# Editing a nanobody against a VOC domain-containing protein

The nanobody covers a patch of a VOC domain-containing protein made mostly of loops, with some helix and strand, where hydrophobic and charged side chains lie together.

Target: MAFVRYLVFDVEKSVKFYTSLLGFELKKNFGRFAMITKDDLEIWVSGPETTGAMPMPNGDKPVPGGWNRIVVVVENINETVDRLKSEGVVFLNEVLSGVGGSQVLIEDPSGNPIEIFEWAKRS

Starting nanobody: DVQLVESGGGLVQPGGSLRLSCAASESIFSRGLAAWYRQGPGEQRELVAVILADGATYYADSVKGRFTISRDNAKNMVYLLMSNLRPEDTAVYYCNRARREPWGQGTQVTVSS

Computed backbone of the complex, before any changes:
Amino acid sequence: MAFVRYLVFDVEKSVKFYTSLLGFELKKNFGRFAMITKDDLEIWVSGPETTGAMPMPNGDKPVPGGWNRIVVVVENINETVDRLKSEGVVFLNEVLSGVGGSQVLIEDPSGNPIEIFEWAKRS
Amino acid sequence: DVQLVESGGGLVQPGGSLRLSCAASESIFSRGLAAWYRQGPGEQRELVAVILADGATYYADSVKGRFTISRDNAKNMVYLLMSNLRPEDTAVYYCNRARREPWGQGTQVTVSS
């Protein structure tokens, strides 16, 4: 079994974002750490004072950001984009379409990228 | 392309103050977080301060109580007010939304007696 750890600056704000806007459910909240789920995916939301955020031996402290991301599949990417824009969500680009489907990148409250994706139709 | 221009650095004595500014070529701070990072000689870039979209702020322990991050969304500007500066604060300071490209040139802060 595998899980995804996401570093965040504020656990409560992050849980609210994922549960209110992206269809996640709160599994358990420990304060500085929380578990959220969507379908078979579980994300470990880790605040700044968790073990997962401690400095490396070379002094490098893990922080939110980077380009690795989850992919949230939606039925209609344009409707999702319109809804998320109305909520003030930050978009990193515009919808890009390819042979496999359409995608766009958003940011969570801590600057972690999330990919919104719609499969191409089989017609 | 987005361009980030940091300014306001300089040479200052211990205990002094400086105010750094960050200008972005586009409205990249208006709805998201903004942050300041710094890089000392031979060190990796470290997070110094963050301001979230709703105004909540977070600071590295080494600067807490001495530094204040703020922004002016209308001007697309981010600021770092640094007080009670110490030699350990000597670094090149950078602004960014996240720890990703592009980076600006940064602004040098040197704290020396």

Structures and binding outcomes here are all computed, and none has been checked by experiment. Numbering is sequential along each chain, not by an antibody scheme. Each variant is built on and compared with the template, the best design so far. Edited residues are the binder's, and their contacts are the target's.

## Arg31→Met, Arg100→Trp

Arg31 (CDR1) grazes target Lys85, Gly88 and Val90. Arg100 (CDR3) pairs with Glu107, hydrogen-bonds to the Gly66 and Gly111 backbones, and packs against Trp67. Are these edits likely to reinforce the interaction?

Result: No, likely undermined, with no reliable pose. Tryptophan cannot replace arginine's salt bridge, a plausible cause, though Met31 may contribute.

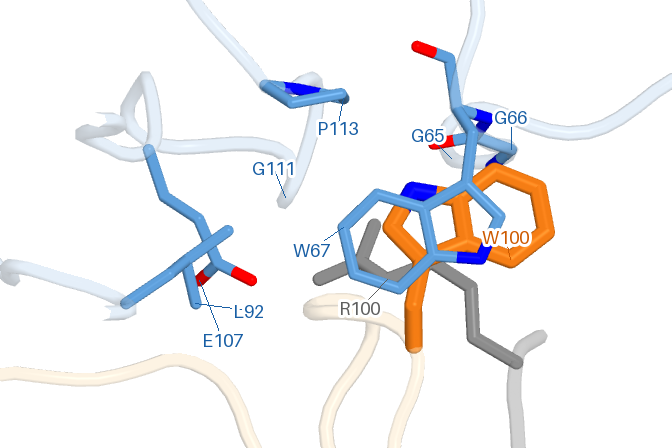
Arg100→Trp laid onto the template's pose near target Trp67 and Glu107, with the old side chain gray, the new orange and the target blue. Here and below, any dashes link polar atoms that lie close in one sampled model; the text goes by what most predictions agree on, which may be fewer bonds.

## Leu33→Ala, Tyr58→Phe, Ala98→Gly, Arg99→His

Leu33 (CDR1) rests on target Phe9 and Ser110, and Tyr58 (CDR2) on Phe9 and Asp10. In CDR3, Ala98 brushes Gly111, while Arg99 meets Asp60 and Val63. Does this set undermine what the template does well?

Result: No, it builds on it in the prediction and becomes the template. Ala33 barely reaches the target, Phe58 loses a hydrogen bond to Asp10, and His99 loses the Asp60 salt bridge. Flexible Gly98 gains a backbone hydrogen bond with Gly66, which may compensate, but no edit is isolated.

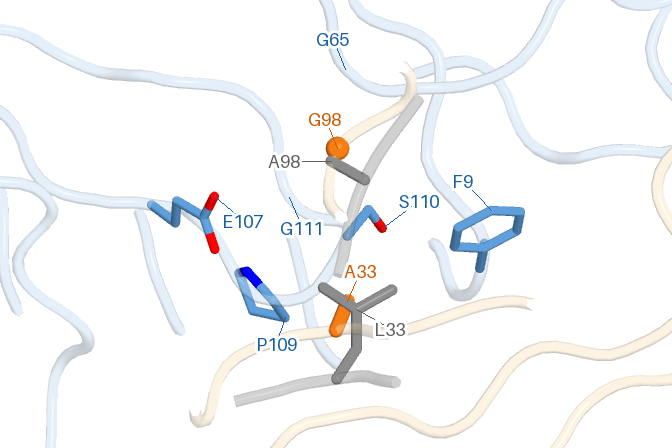
Leu33→Ala and Ala98→Gly near target Phe9, Ser110 and Gly111.

## Asp54→Glu, Ala56→Leu

In CDR2, Asp54 forms a salt bridge with target Lys13, which Ala56 skims. Good idea or bad idea for binding?

Result: Bad idea; predicted binding drops sharply and the pose is uncertain. Longer side chains may crowd Lys13, even with the charge preserved.

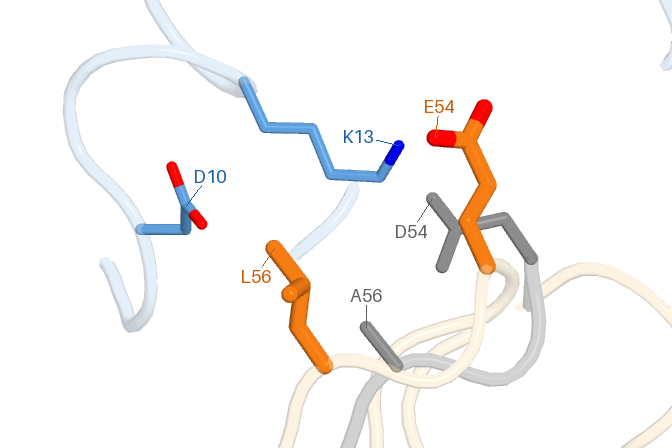
Asp54→Glu and Ala56→Leu beside target Asp10 and Lys13.

## Ala33→Arg

Ala33 lightly touches target Glu107, Pro109, Ser110 and Gly111. Before this edit is ordered, does it hurt binding?

Result: Yes, predicted binding suffers badly, and no dependable pose emerges. Despite nearby Glu107, a long, charged side chain probably fits poorly here.

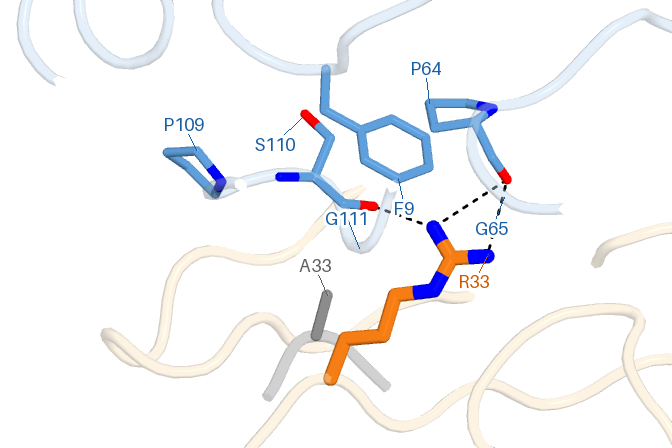
Ala33→Arg near target Phe9, Pro109 and Ser110.

## Ala33→Phe, Leu52→Glu, Arg100→Tyr

Ala33 lies by target Ser110, Leu52 (CDR2) leans on Lys13, and Arg100 binds Glu107 and the glycine backbones. Should this count as a gain-of-binding variant?

Result: No, it loses much of its predicted binding and has no trustworthy pose. Losing Arg100's polar contacts is one suspect, alongside bulk at 33 and charge at 52.

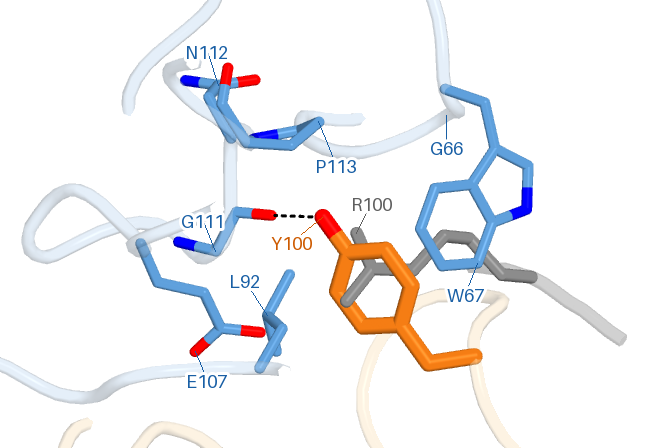
Arg100→Tyr near target Gly66, Trp67 and Glu107.

## Arg31→Lys

Arg31 only grazes target Val90. Is the effect on affinity positive, negative or null?

Result: Positive, as modelled, and Lys31 joins the template. It brushes Gly88 and Val90, contacts too faint to explain the gain.

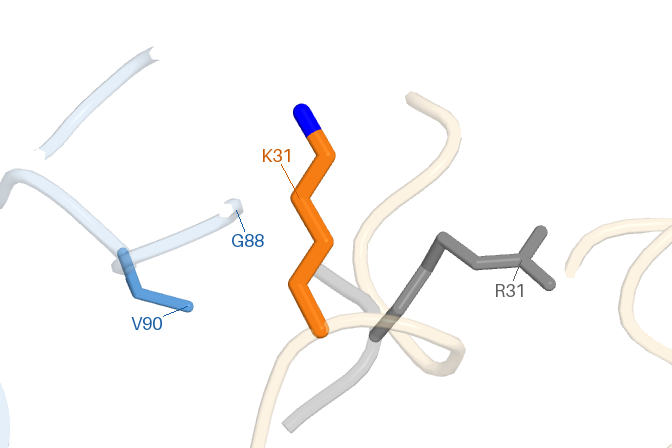
Arg31→Lys near target Gly88 and Val90, with the old binder laid onto the new pose.

## Ala33→Leu, His99→Lys

Ala33 now packs against target Ser110, and His99 against Val63. Is this pair likely to reinforce the interaction?

Result: No, likely undermined severely. Leu33 keeps Ser110, but Lys99 finds no steady partner and binder Leu52 leaves target Lys13, suggesting a shifted fit.

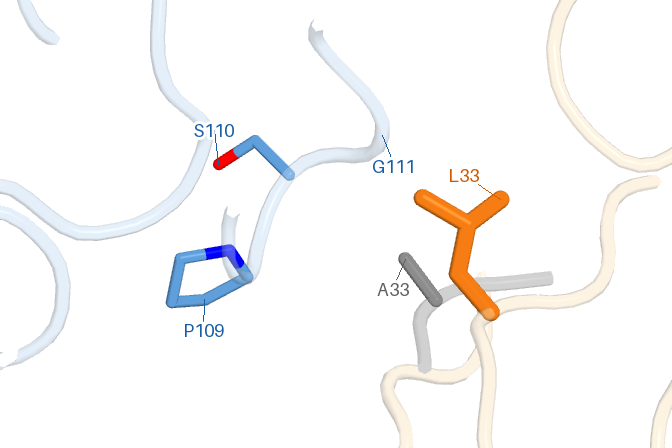
Ala33→Leu beside target Pro109, Ser110 and Gly111.

## Ala33→Leu

Ala33 sits against target Ser110. Does leucine alone undermine the template?

Result: Yes, it undermines predicted binding, though less than the pair does. Leu33 adds packing on Phe9, so the contacts do not explain the loss.

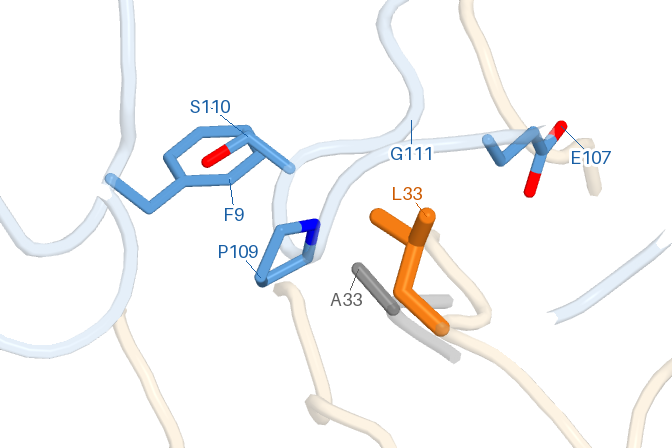
Ala33→Leu near target Phe9 and Ser110.

## His99→Lys

His99 rests on target Val63. Is lysine alone a good idea or a bad one?

Result: Bad idea; computed binding falls steeply. Lys99 keeps Val63 and gains a salt bridge with Asp60, but binder Leu52 loses target Phe9 and Lys13. The new bridge may not repay that lost packing.

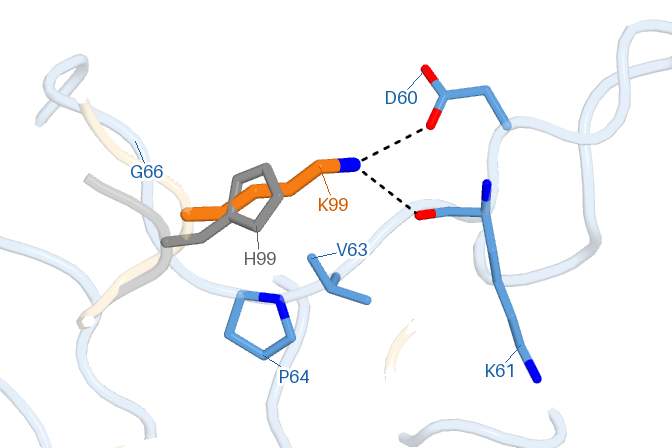
His99→Lys near target Asp60 and Val63.

## Ala33→Asn, Leu52→Met, Gly98→His

Ala33 touches target Ser110, Leu52 covers Phe9 and Lys13, and Gly98 bonds backbone to backbone with Gly66. Would these edits hurt binding?

Result: Yes, predicted binding suffers greatly, leaving the pose unresolved. Histidine may crowd a close backbone approach, but any of the three could be responsible.

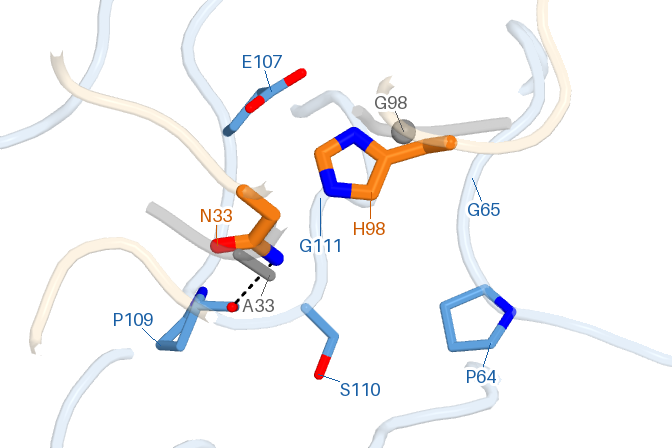
Gly98→His and Ala33→Asn near target Gly65, Ser110 and Gly111.

## Ala56→Asp, Phe58→Tyr

Ala56 barely reaches target Lys13, and Phe58 lies against Phe9. Is this a gain-of-binding variant?

Result: Yes, it gains predicted binding and becomes the template. Asp56 adds a salt bridge with Lys13, and Tyr58's hydroxyl restores the hydrogen bond to Asp10. Together these seem to outweigh Asp56's closeness to like-charged Asp10 and binder Leu52's lost contact with Lys13.

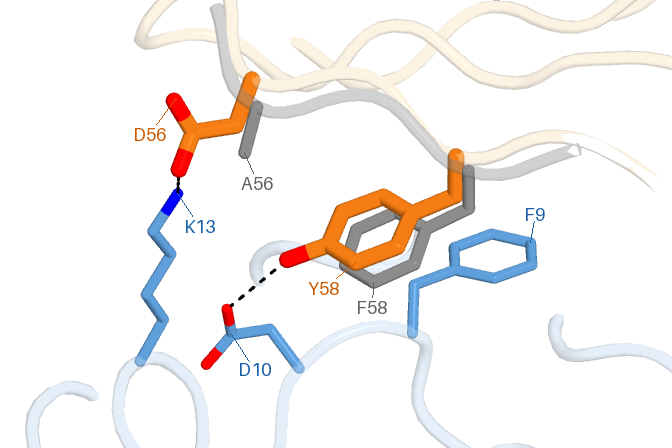
Phe58→Tyr and Ala56→Asp beside target Phe9, Asp10 and Lys13.

## His99→Arg, Arg100→Ile

His99 packs against target Val63, while Arg100 engages Gly66, Trp67, Glu107 and Gly111. Is the effect on affinity positive, negative or null?

Result: Strongly negative in the prediction, with no credible pose. Isoleucine offers neither charge nor side-chain hydrogen bonds, and an arginine one position earlier apparently cannot stand in.

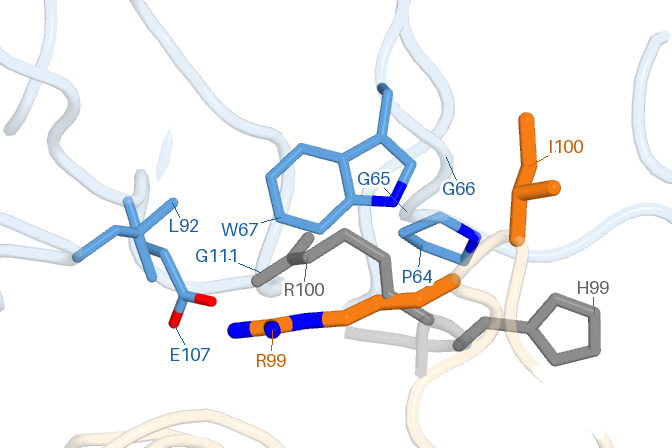
His99→Arg and Arg100→Ile near target Gly66, Trp67 and Glu107.

## Lys31→Arg, His99→Lys, Glu101→Gly

Lys31 skims target Val90, His99 meets Val63, and Glu101 (CDR3) has no steady partner. Is the interaction likely to be reinforced?

Result: No, likely undermined by a wide margin. Lys99 keeps Val63, while Arg31 and Gly101 make no lasting contact. These small changes leave the loss unexplained, although the edits at 31 and 99 each go in a previously unfavorable direction.

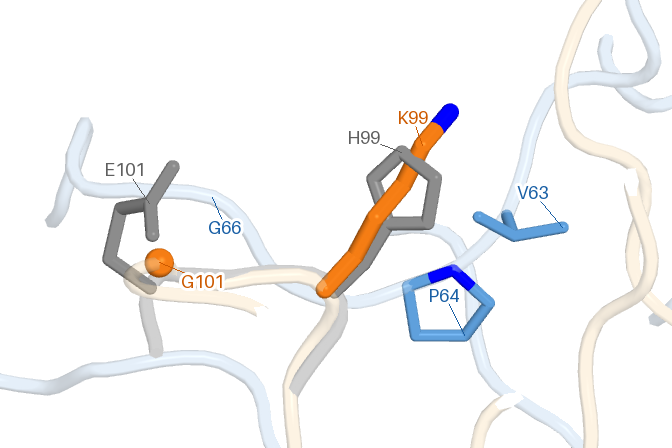
His99→Lys and Glu101→Gly near target Val63, Pro64 and Gly66.

## Lys31→Arg, Asp56→Ser, Gly98→Ala, His99→Arg

Lys31 grazes target Val90, Asp56 pairs with Lys13, Gly98 bonds to Gly66, and His99 touches Val63. Do these edits undermine the template?

Result: Yes, they heavily undermine predicted binding. Yet Arg31 hydrogen-bonds to Gly88's backbone, Ala98 adds packing on Gly111, and Arg99 bridges to Asp60. Ser56 trades the Lys13 salt bridge for a hydrogen bond, a possible cost, but the contacts hardly explain so large a drop.

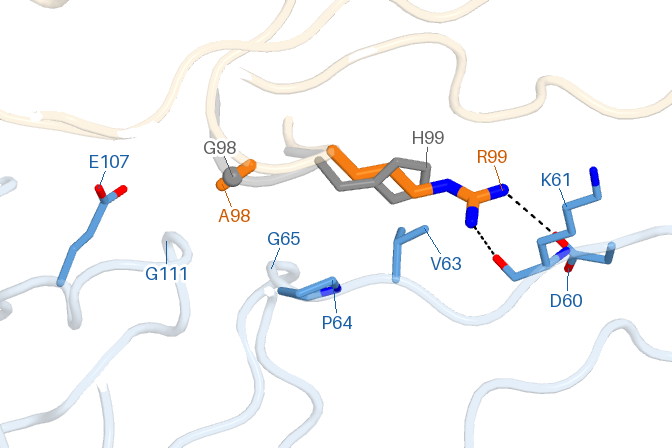
Gly98→Ala and His99→Arg near target Asp60, Val63 and Gly111.

## Leu52→Phe, Asp54→Lys, Tyr58→His, Arg97→Ser

Leu52 and Tyr58 pack against target Phe9, with Tyr58 also bonding to Asp10. Asp54 pairs with Lys13, and Arg97 (CDR3) with Glu107. Good idea or bad?

Result: Bad idea; modelled binding plunges and no convincing pose remains. Removing two salt bridges and placing a positive charge by Lys13 probably contribute.

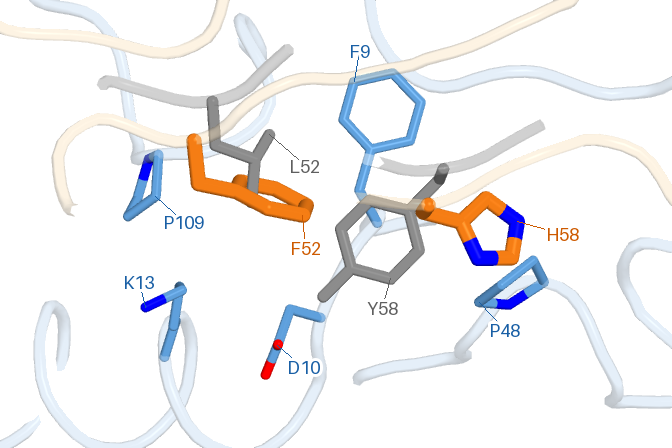
Leu52→Phe and Tyr58→His near target Phe9, Asp10 and Lys13.

## Ala33→Leu, His99→Lys, Glu101→Gly

Ala33 brushes target Pro109 and Ser110, His99 rests on Val63, and Glu101 has no stable contact. Does this combination hurt binding?

Result: No, it is predicted to help, and all three edits are kept. Leu33 packs against Ser110, and Lys99 against Val63 and Gly65. Binder Arg100 gains packing and a backbone hydrogen bond at target Gly65, while Gly98 loses its bond to Gly66. Gly101 makes no steady contact but may let CDR3 resettle. Each edit appears in earlier losing variants, so the benefit seems to depend on context.

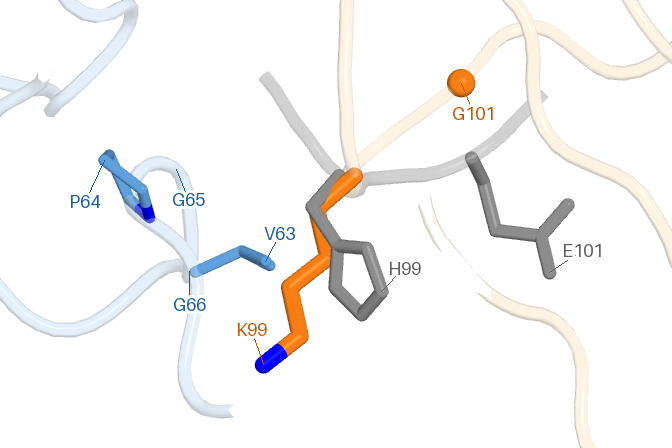
His99→Lys and Glu101→Gly near target Val63, Gly65 and Gly66.

## What the target wants

That last variant is the best overall, with a confidently modelled interface and far better predicted binding than the start. It carries Lys31, Leu33, Asp56, Gly98, Lys99 and Gly101.

Final nanobody: DVQLVESGGGLVQPGGSLRLSCAASESIFSKGLAAWYRQGPGEQRELVAVILADGDTYYADSVKGRFTISRDNAKNMVYLLMSNLRPEDTAVYYCNRGKRGPWGQGTQVTVSS

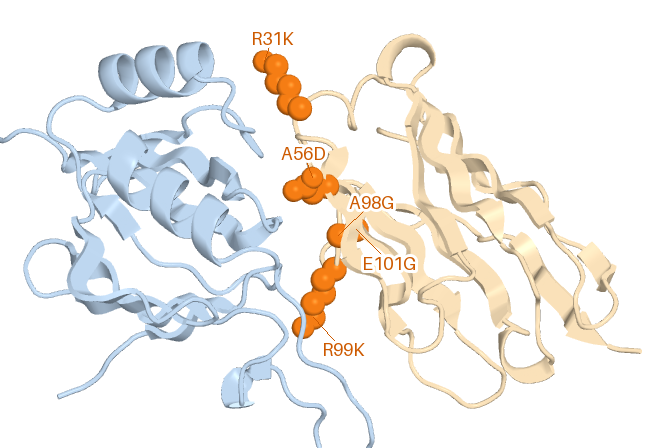
The final complex, target pale blue and binder pale orange, with side chains that differ from the start as orange spheres.

The predictions favor hydrophobic cover for target Phe9 from binder Leu47, Val50, Leu52 and Tyr58, whose hydroxyl also reaches target Asp10. They favor short acids at binder 54 and 56, facing target Lys13, and arginines at 97 and 100, facing Glu107. Binder Arg100 also bonds to the target's glycine backbones, and every variant replacing it loses a reliable pose, though always alongside other edits.

Lysine is preferred to arginine at binder 31, and glycine at 98 features in every improvement. Position 33 takes alanine or, in context, leucine, while arginine there is one to avoid. Leu33 and Lys99 come out ahead only together, with Gly101 and the Asp56/Tyr58 template. A salt bridge to target Asp60 appears not worth chasing, since the best design does without it.